The target is a 5-formyltetrahydrofolate cyclo-ligase from Aquificota: MKQRVREELLQKRRRYEKAEEDALKIKDRFLQLEEVQRANSILLYYPHKNEVNTLPIIEELLKTKKVVLLPKVKDHDIIPIQISDLSGLKRGYAGILEPEGEAFPVEDIDIVVVPAVAYDLRGHRLGYGKGYYDRLLKRIKGLKVGLAYDFQVVEKLPVESHDVPVDLIITPTRTINTKGGM

The starting binder is an antibody Fv, numbered sequentially along each chain: VH: QVQLVQSGAEVKKPGASVKVSCKASGYTSTPNLINWVRQAPGQGLEWMGWIIPNVGRTNYAQKVQGRVTMTADTSTSTAYMDLRSLRSDDTAVYYCARSDIKPRRDPSPIEVVWGQGTTVTVSS VL: DIVMTQTPLSLSVTPGQPASISCKSSQSLRISSDVNALYWYLQKPGQPPQLLIYEASKRASGVPDRFSGSGSGTDFTLKISRVEAEDVGIYYCMQNGPYTSTFGQGTKVEIK

The two are predicted to dock like this:
Amino acid sequence: MKQRVREELLQKRRRYEKAEEDALKIKDRFLQLEEVQRANSILLYYPHKNEVNTLPIIEELLKTKKVVLLPKVKDHDIIPIQISDLSGLKRGYAGILEPEGEAFPVEDIDIVVVPAVAYDLRGHRLGYGKGYYDRLLKRIKGLKVGLAYDFQVVEKLPVESHDVPVDLIITPTRTINTKGGM
Amino acid sequence: QVQLVQSGAEVKKPGASVKVSCKASGYTSTPNLINWVRQAPGQGLEWMGWIIPNVGRTNYAQKVQGRVTMTADTSTSTAYMDLRSLRSDDTAVYYCARSDIKPRRDPSPIEVVWGQGTTVTVSS
Amino acid sequence: DIVMTQTPLSLSVTPGQPASISCKSSQSLRISSDVNALYWYLQKPGQPPQLLIYEASKRASGVPDRFSGSGSGTDFTLKISRVEAEDVGIYYCMQNGPYTSTFGQGTKVEIK
């Protein structure tokens, strides 16, 4: 059931024509969050295929005093690495562009932006099936944020007992707080 | 405890350049921010820009944009401010100031450490 | 650019009496409900500046409790409940937002 739902949503994402328009709306909503404005460090994924495009968010944050982190996969774990810009990245795990540098302590990260195929209203995620973010999120003490097109937010997903949900979901039209209801 | 030691006083002619150094002593492995601030004789403090030394990312005050370059050498724990095309109104004491970038949930008081200042005199 | 305006520019105080300094910004410095990007510095004669107050109301390490900061948005105040001889110098407010920083003109505090 998860595999079929994942495949259906990935196919829909592949055909989605409003992706760049929606990414700019998501950027504006994300950057206006008080939690984002006060944060000193933010980990964001580098967008792959037709994921919500985080590059405009990353470019804006790089103008600030904030620590901006990108993920690198090492030994089946995600290692957050501080960047100066978006140049000099190298292809790594699954062909995704990765930074070089020293590991940033996971427990010091104020906000993590999580990639997923889908979210439900409780903050549970449908991932890509490898569990890398599930292990990372167990260590994150800061805010966990999902970015999604509106069609990627579903009523209910199958949840495993040890999955860590996100705290907020940002869509082009909504900011969903998963802990205190909508 | 971190201390910042700046390079010595400089006398320059208009049109020249100056490069002021700011060396941190003590343990500095955490991400941090270095601000450069100047003070002309009898005047207030003027912010010039910041650098994040770990990655070399900078932002400059608009008044000095185009004439200033801020760099850092993490192997020597030293930040630099290079000001070009000097004018007489660049005569000032130049300070560096360092703060750690801490997790927001850390309730401890922040600490900002200032260097002793570097006097730069620009005269013909 | 954010403009920071201090009043008064000069203040003469009898020892043991209170002092109050106002700082206004041209734009809101409110980052979140409980965080304003407003700092206060003291520069004693012949010394570099030293941080007194950060985020409008929080005392830096080692700063005596006779110093307090208040305000939000665009209007901020530094108070010294009982001025001592060691408090002489120039006080600066500073906006310390995410992109830039800007100092006020300074307020010189003297003992009568």
């Amino acid at each position: 059931m998860k595999q079929r739902v994942r495949e259906e949503l990935l196919q829909k994402r592949r055909r989605y024509e409003k992706a760049e328009e929606d990414a700019l709306k998501i950027k504006d909503r994300f950057l206006q969050l008080e939690e984002v404005q006060r944060a000193n460090s933010i980990l964001l994924y580098y967008p792959h295929k037709n994921e919500v495009n985080t590059l405009p968010i990353i470019e804006e944050l790089l103008k600030t005093k904030k620590v901006v982190l990108l993920p690198k996969v090492k030994d089946h774990d995600i290692i957050p690495i501080q960047i100066s810009d978006l140049s000099g990245l190298k292809r790594g795990y699954a062909g995704i562009l990765e930074p070089e540098g020293e590991a940033f302590p996971v427990e010091d990260i104020d906000i993590v932006v999580v990639p997923a195929v889908a979210y439900d209203l409780r903050g549970h995620r449908l991932g890509y099936g490898k569990g890398y973010y599930d292990r990372l999120l167990k260590r994150i003490k800061g805010l966990k944020v999902g970015l999604a097109y509106d069609f990627q937010v579903v009523e209910k997903l199958p949840v495993e007992s040890h999955d860590v949900p996100v705290d907020l979901i940002i869509t082009p039209t909504r900011t969903i707080n998963t802990k205190g209801g909508m | 405890q971190v201390q910042l030691v700046q390079s010595g006083a400089e006398v320059k002619k208009p049109g020249a350049s100056v490069k002021v150094s700011c060396k941190a002593s003590g343990y500095t492995s955490t991400p941090n921010l270095i601000n450069w601030v100047r003070q002309a004789p009898g005047q207030g403090l003027e912010w010039m820009g910041w650098i994040i030394p770990n990655v070399g990312r900078t932002n400059y005050a608009q008044k000095v944009q185009g004439r200033v370059t801020m760099t850092a050498d993490t192997s020597t724990s030293t930040a630099y401010m290079d000001l070009r095309s000097l004018r007489s109104d660049d005569t000032a004491v130049y300070y560096c100031a360092r703060s750690d970038i801490k997790p927001r949930r850390d309730p401890s008081p922040i600490e900002v450490v200032w260097g002793q200042g570097t006097t730069v005199t620009v005269s013909s | 650019d954010i403009v920071m305006t201090q009043t008064p520019l000069s203040l003469s105080v009898t020892p043991g009496q209170p002092a109050s300094i106002s700082c206004k910004s041209s734009q809101s410095l409110r980052i979140s409900s409980d965080v304003n990007a407003l700092y206060w510095y003291l520069q004693k004669p012949g010394q570099p500046p030293q941080l007194l107050i950060y985020e409008a109301s929080k005392r830096a390490s080692g700063v005596p409790d006779r110093f307090s900061g208040s305000g939000s948005g665009t209007d901020f105040t530094l108070k010294i409940s009982r001025v001592e001889a060691e408090d002489v110098g120039i006080y600066y407010c500073m906006q310390n937002g995410p992109y830039t920083s800007t100092f006020g003109q300074g307020t010189k505090v003297e003992i009568k």

The site includes target Glu34, Gln37, Arg38, Glu60, Leu62, Lys63, Glu107 and Asp108 in helices, and Val67 and Gln82 in strands. Loops supply Ala39, Asn40, Thr64 to Lys66, Ile83, Ser84, Phe104, Asp110 and Lys141.

All structures and outcomes here come from computation, not experiment. Each candidate is made from, and compared with, the reference, meaning the best design so far. Binder residues are marked heavy-chain or light-chain, and unmarked residues are the target's.

## Candidate 1

Take heavy-chain N54E/R105H with light-chain Y99P. Heavy-chain Asn54 in CDR-H2 grazes Gln82, and heavy-chain Arg105 in CDR-H3 lies against the similarly charged Lys141. Light-chain Tyr99 in CDR-L3 hydrogen-bonds to Glu60 and rests on Lys63 and Thr64. Is this variant the better binder?

Prediction: No, far worse. No reliable pose emerges, so there are no new contacts to inspect. Proline cannot replace the tyrosine's hydrogen bond and constrains the backbone, but any of the edits could be responsible.

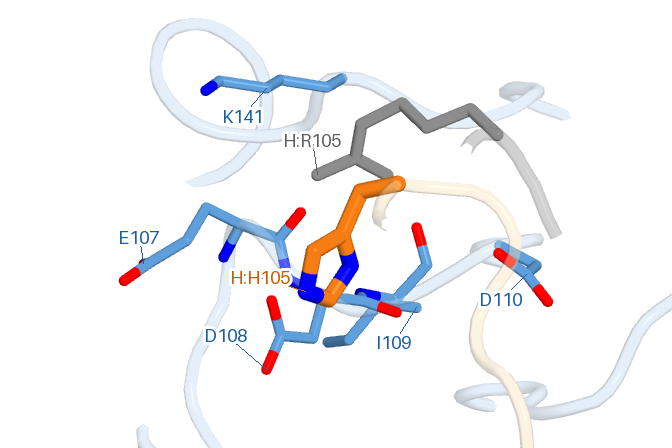
Heavy-chain R105H is laid onto the earlier pose near Asp108 and Lys141, with the old side chain gray, the new one orange and target residues blue. Dashes in these pictures mark polar contacts in a single prediction; the discussion ignores those that don't recur across predictions.

## Candidate 2

Now consider light-chain D34S/N96Q/P98Y. Light-chain Asp34 in CDR-L1 skims Arg38, and light-chain Asn96 hydrogen-bonds to Lys65. Light-chain Pro98 sits on Thr64 and bonds backbone to backbone with Lys65. True or false: these edits strengthen binding.

Prediction: False; binding gets weaker. The serine still skims Arg38, and the tyrosine adds hydrogen bonds to Asn40 and the backbone of Arg38 and Ala39. However, the glutamine only brushes Lys65, and light-chain Thr100 and Ser101 also lose their bonds to it. The bonds around this lysine probably matter more than those gained.

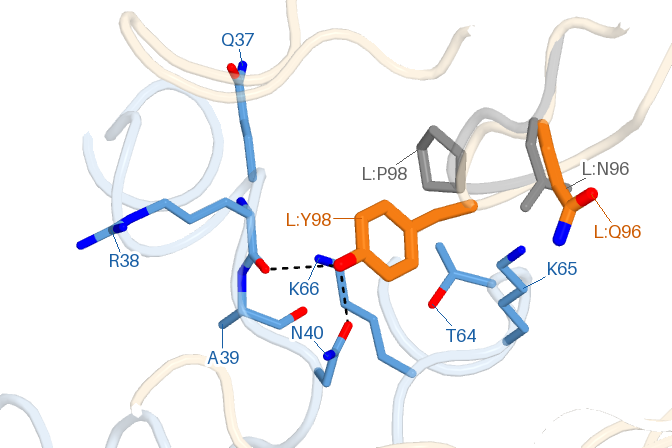
Light-chain N96Q/P98Y is shown with Arg38, Ala39, Asn40, Thr64 and Lys65.

## Candidate 3

Next comes heavy-chain K102R with light-chain V35I/Y99V. Heavy-chain Lys102 bonds to Asn40 through its backbone. Light-chain Val35 grazes Arg38, and light-chain Tyr99 touches Glu60, Lys63 and Thr64. In which direction, if any, does binding move?

Prediction: Neither; it stays about the same. The arginine keeps the backbone bond, while the new valine loses Glu60 and makes only faint contact. The isoleucine settles against Arg38, which also gains a salt bridge with light-chain Asp34. Gains and losses may cancel, and the starting design remains the reference.

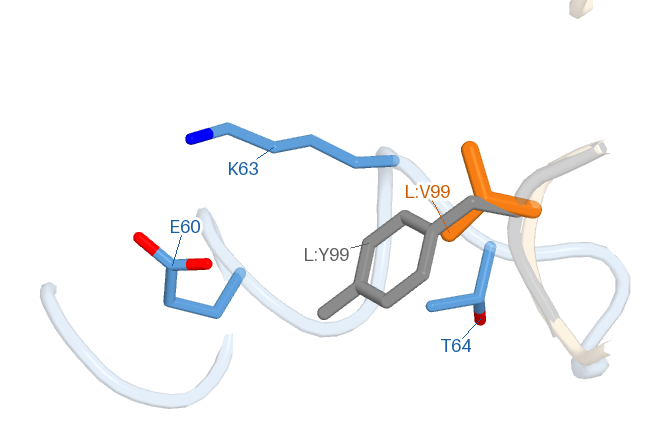
Light-chain Y99V is shown beside Glu60, Lys63 and Thr64.

## Candidate 4

Consider heavy-chain N54S/R57N/R104L. Heavy-chain Asn54 grazes Gln82, while heavy-chain Arg57 hydrogen-bonds to the backbone of Leu62, Thr64 and Lys66. Heavy-chain Arg104 bonds to the backbone of Arg38, close to its positive charge. Does this variant bind better?

Prediction: Yes, better. The serine hydrogen-bonds to Gln82, and the asparagine retains the bond to Leu62. The leucine lies against Arg38, Ala39 and Asp110, keeping the backbone bond its predecessor makes to Asp110. Relief of charge repulsion and the new serine bond are both plausible causes. All three edits pass into the new reference.

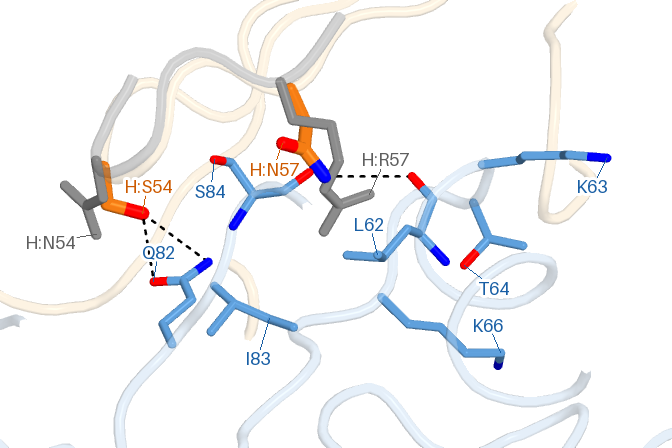
Heavy-chain N54S/R57N is shown with Leu62, Thr64, Lys66, Gln82 and Ser84.

## Candidate 5

Try heavy-chain I52L/L104Y with light-chain S32D. Heavy-chain Ile52 leans on Lys65, heavy-chain Leu104 on Arg38, Ala39 and Asp110, and light-chain Ser32 on Glu34 and Arg38. True or false: this combination tightens binding.

Prediction: False; binding is much weaker. The complex has no dependable pose. The aspartate might repel Glu34, or the tyrosine might crowd the space the leucine fills, but neither idea is tested alone.

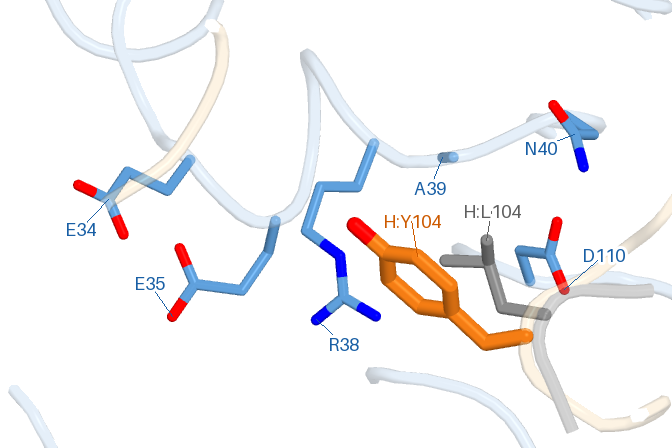
Heavy-chain L104Y is laid onto the earlier pose near Arg38, Ala39 and Asp110.

## Candidate 6

Here the edits are heavy-chain N57G/K102R and light-chain G97Y. Heavy-chain Asn57 touches Leu62 and Ser84. Heavy-chain Lys102 and light-chain Gly97 use their backbones to bond to Asn40 and Lys65, respectively. Which way does binding go?

Prediction: Sharply downward. The binder finds no convincing placement. Since heavy-chain K102R is tolerated in candidate 3, suspicion falls on the other edits, which remove a contacting side chain and put a ring where glycine has only hydrogen.

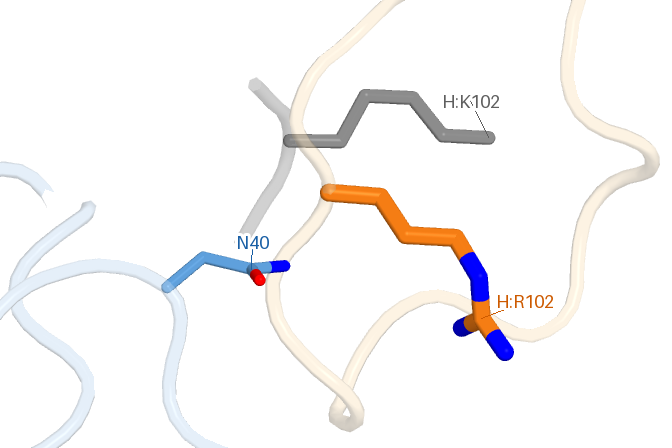
Heavy-chain K102R is laid onto the earlier pose beside Asn40.

## Candidate 7

Take heavy-chain W50D/L104I with light-chain S33L. Heavy-chain Trp50 in CDR-H2 covers Lys63, Thr64 and Lys65, and heavy-chain Leu104 spans Arg38, Ala39 and Asp110. The backbone of light-chain Ser33 bonds to Glu34. Is this a stronger binder than the reference?

Prediction: No, far weaker. Its pose is too uncertain to read. Aspartate suits the lysines in charge, but it cannot supply tryptophan's broad packing surface, which may be the greater need.

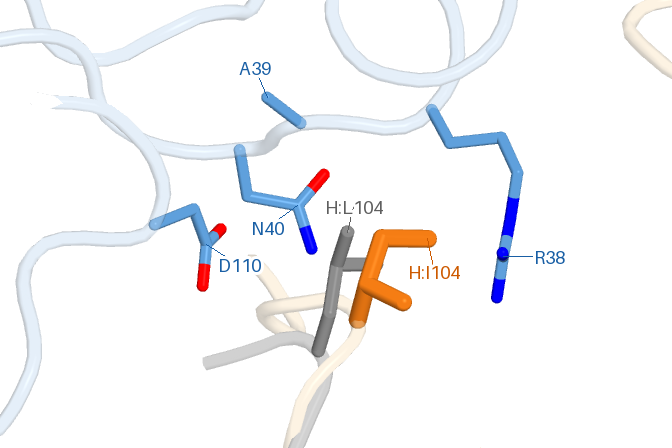
Heavy-chain L104I is laid onto the earlier pose near Arg38, Ala39 and Asp110.

## Candidate 8

Now consider heavy-chain T30Y/S108R/I110K. Heavy-chain Thr30 is in CDR-H1, and heavy-chain Ser108 and Ile110 are in CDR-H3. None touches the target consistently. True or false: these edits strengthen binding.

Prediction: True, binding improves. The tyrosine reaches Asp108, while the new arginine and lysine make no lasting contact. Heavy-chain Asn57 gains a bond to the Ser84 backbone, and heavy-chain Arg105 settles on Glu107. The ring may extend the interface, and the other edits may act through loop shape or attraction to this acidic patch. All three are kept in the new reference.

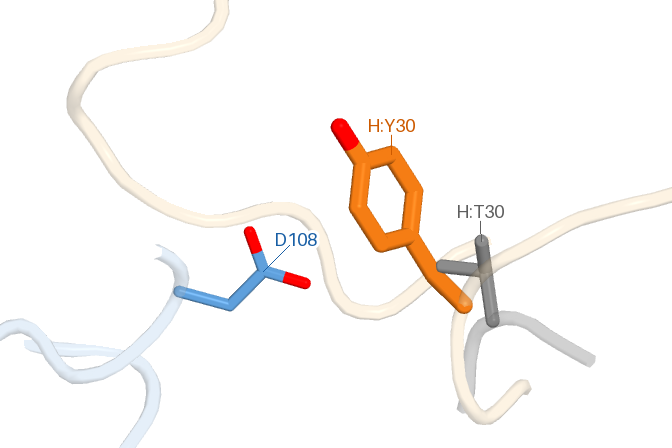
Heavy-chain T30Y is shown beside Asp108.

## Candidate 9

Next is heavy-chain P31G/L104W with light-chain I31N. Heavy-chain Pro31 rests on Val67 and Phe104, heavy-chain Leu104 on Arg38 and Asp110, and light-chain Ile31 on Gln37 and Arg38. What is the direction of any change in binding?

Prediction: Downward, by a large margin. The tryptophan preserves the leucine's contacts, but the glycine leaves the target and the asparagine loses Arg38. Heavy-chain Arg105 also lets go of Glu107. Lost nonpolar packing is a likely contributor.

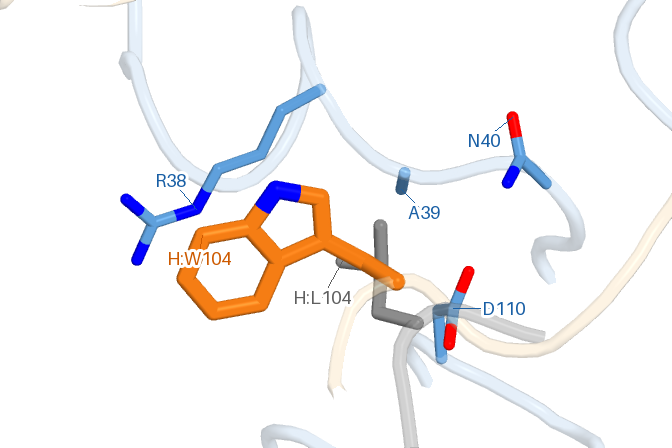
Heavy-chain L104W is shown with Arg38, Ala39, Asn40 and Asp110.

## Candidate 10

Try heavy-chain P103N with light-chain S32M/Y99D. Heavy-chain Pro103 lies on Asp108, light-chain Ser32 on Glu34 and Arg38, and light-chain Tyr99 touches Glu60, Lys63 and Thr64. Does this variant come out ahead?

Prediction: No, far behind. The asparagine adds a hydrogen bond to Asp108 and the methionine keeps the serine's partners, but the aspartate hardly meets the target. Heavy-chain Arg105 loses the salt bridge to Asp108 that it has in the reference. Removing proline may loosen CDR-H3, and an acid may sit poorly near Glu60.

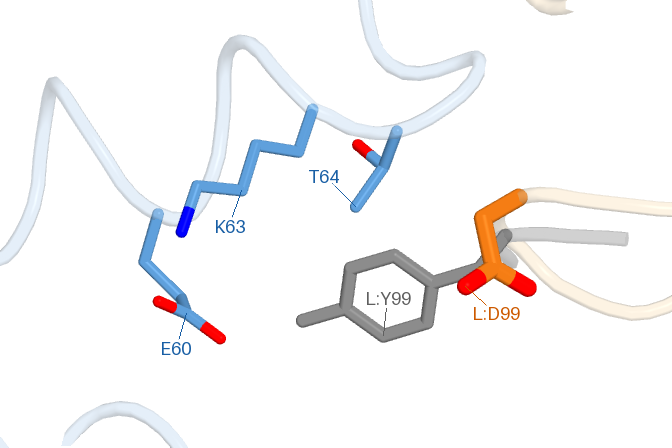
Light-chain Y99D is shown beside Glu60, Lys63 and Thr64.

## Candidate 11

Consider heavy-chain L33F/S54G with light-chain I31L. Heavy-chain Leu33 in CDR-H1 presses on Lys65, heavy-chain Ser54 bonds to Gln82, and light-chain Ile31 lies along Gln37 and Arg38. True or false: binding gets tighter.

Prediction: False; it weakens. The phenylalanine still meets Lys65, but light-chain Thr100 and Ser101 lose their bonds to that lysine. The glycine gives up Gln82, and the new leucine only skims Glu34 and Gln37. Side-chain shape seems to matter here, as well as hydrophobicity.

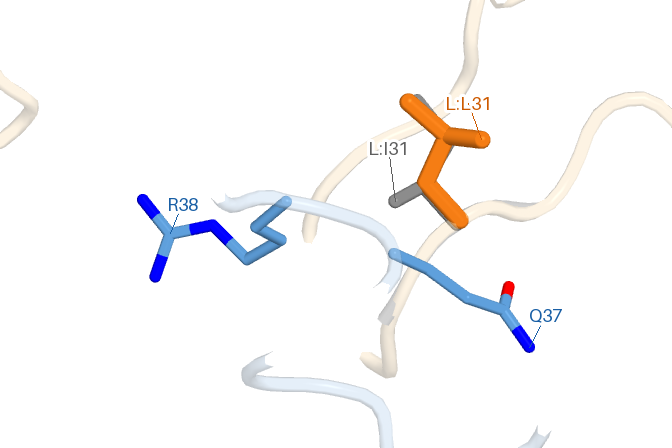
Light-chain I31L is shown with Gln37 and Arg38.

## Candidate 12

Take heavy-chain R105H with light-chain G97W/Y99H. Heavy-chain Arg105 contacts Glu107 and forms a salt bridge with Asp108. Light-chain Gly97 bonds to Lys65, and light-chain Tyr99 touches Glu60, Lys63 and Thr64. Does binding rise, fall or hold?

Prediction: It falls steeply. Heavy-chain His105, shorter and mostly uncharged, keeps a bond to the Glu107 backbone but loses the salt bridge. Light-chain His99 retains only Thr64. The tryptophan meets Gln37 and drops the Lys65 bond, suggesting that bulk here distorts CDR-L3.

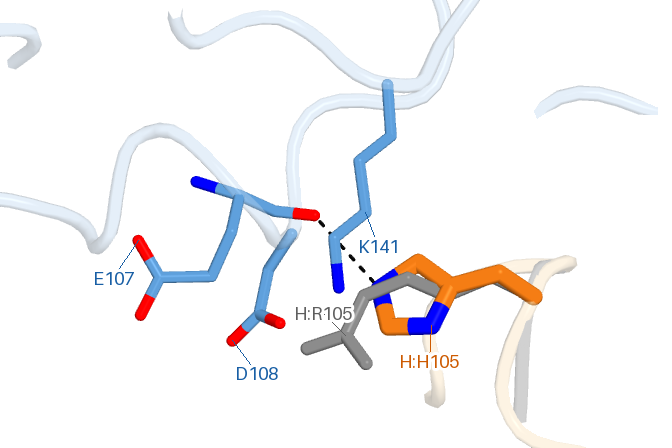
Heavy-chain R105H is shown with Glu107, Asp108 and Lys141.

## Candidate 13

Now try heavy-chain Y30R/S54D with light-chain P98L. Heavy-chain Tyr30 rests on Asp108, heavy-chain Ser54 bonds to Gln82, and light-chain Pro98 contacts Thr64 and Lys65. Is this the better binder?

Prediction: No, worse. The leucine keeps the proline's contacts. The arginine forms no stable contact despite the nearby acid, and the aspartate merely brushes Gln82. Those losses may explain the decline, since a complementary charge does not guarantee a salt bridge.

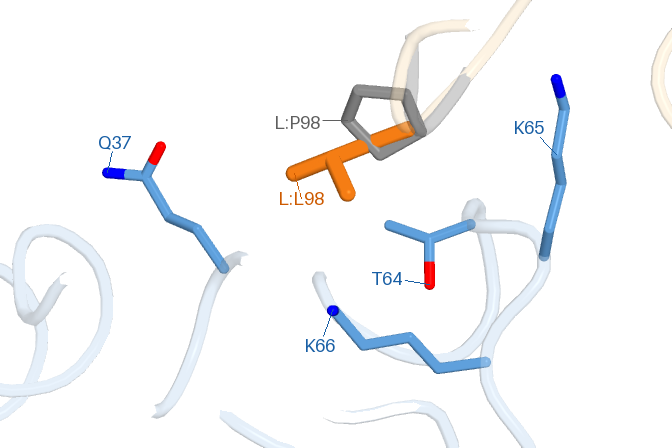
Light-chain P98L is shown with Gln37, Thr64, Lys65 and Lys66.

## Candidate 14

Here we have heavy-chain W50Q with light-chain R30Q/G97W. Heavy-chain Trp50 covers Lys63 through Lys65. Light-chain Arg30 grazes Gln37, and light-chain Gly97 bonds to Lys65. True or false: these edits improve binding.

Prediction: False; binding is far poorer. No trustworthy pose appears. The result fits candidates 6, 7 and 12, where removing this tryptophan or enlarging this glycine also accompanies a large predicted loss.

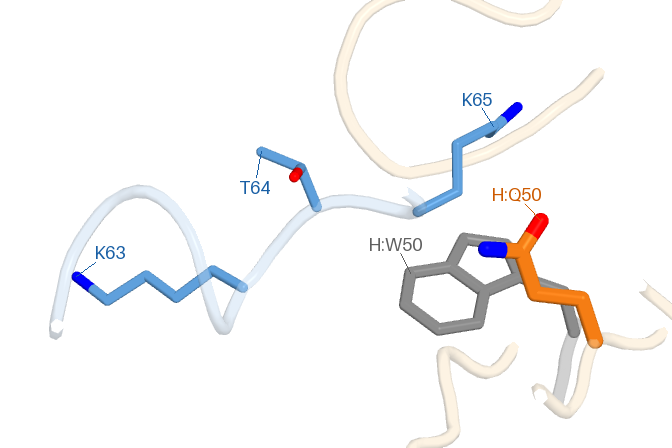
Heavy-chain W50Q is shown with Lys63, Thr64 and Lys65.

## Candidate 15

Consider heavy-chain P103A with light-chain S33T/S101G. Heavy-chain Pro103 lies on Asp108. Light-chain Ser33 bonds to Glu34 through its backbone, and light-chain Ser101 hydrogen-bonds to Lys65. In which direction, if any, does binding shift?

Prediction: Strongly downward. The threonine adds a side-chain bond to Glu34, but the glycine loses Lys65. Although the alanine still touches Asp108, heavy-chain Arg105 loses Glu107 and its salt bridge. As in candidate 10, the proline may be what holds that arginine in position.

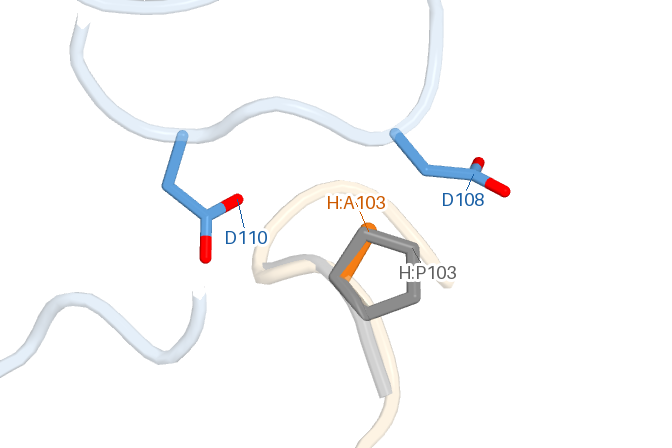
Heavy-chain P103A is shown beside Asp108 and Asp110.

## What the target wants

The best design is candidate 8, carrying heavy-chain T30Y/N54S/R57N/R104L/S108R/I110K and an unchanged light chain. It is predicted to bind far better than the starting design, and its interface is modelled with confidence.

Its sequence is: VH: QVQLVQSGAEVKKPGASVKVSCKASGYTSYPNLINWVRQAPGQGLEWMGWIIPSVGNTNYAQKVQGRVTMTADTSTSTAYMDLRSLRSDDTAVYYCARSDIKPLRDPRPKEVVWGQGTTVTVSS VL: DIVMTQTPLSLSVTPGQPASISCKSSQSLRISSDVNALYWYLQKPGQPPQLLIYEASKRASGVPDRFSGSGSGTDFTLKISRVEAEDVGIYYCMQNGPYTSTFGQGTKVEIK

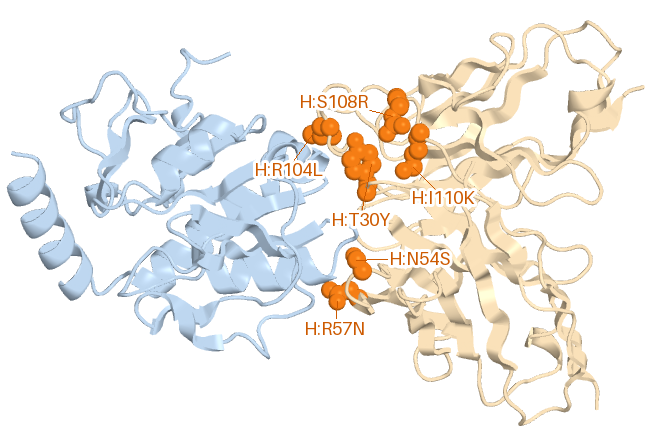
The whole final complex is shown with the target pale blue, the binder pale orange and the side chains that differ from the start as orange spheres.

Because the edits come in groups, preferences at single positions remain inferences. The predictions favor enclosing Lys65, with nonpolar packing from heavy-chain Leu33, Trp50 and Ile52 and hydrogen bonds from light-chain Asn96 through Ser101. Within that loop, they favor glycine at light-chain 97 and proline at 98. Light-chain Tyr99 reaches Glu60, though valine is tolerated there in one combination.

Around Arg38, the predictions favor aliphatic side chains of a particular shape, heavy-chain Leu104 and light-chain Ile31. Small polar residues, heavy-chain Ser54 and Asn57, suit Gln82 and the nearby backbone. Heavy-chain Pro31 covers Val67 and Phe104. The acidic Glu107 and Asp108 are best served by the ring of heavy-chain Tyr30 and the positive charge of heavy-chain Arg105, with heavy-chain Pro103 alongside.

The predictions argue against bulk at light-chain 97, smaller polar replacements for heavy-chain Trp50, acids at heavy-chain 54, and new contacts gained at the expense of the bonds to Lys65 or the salt bridge to Asp108.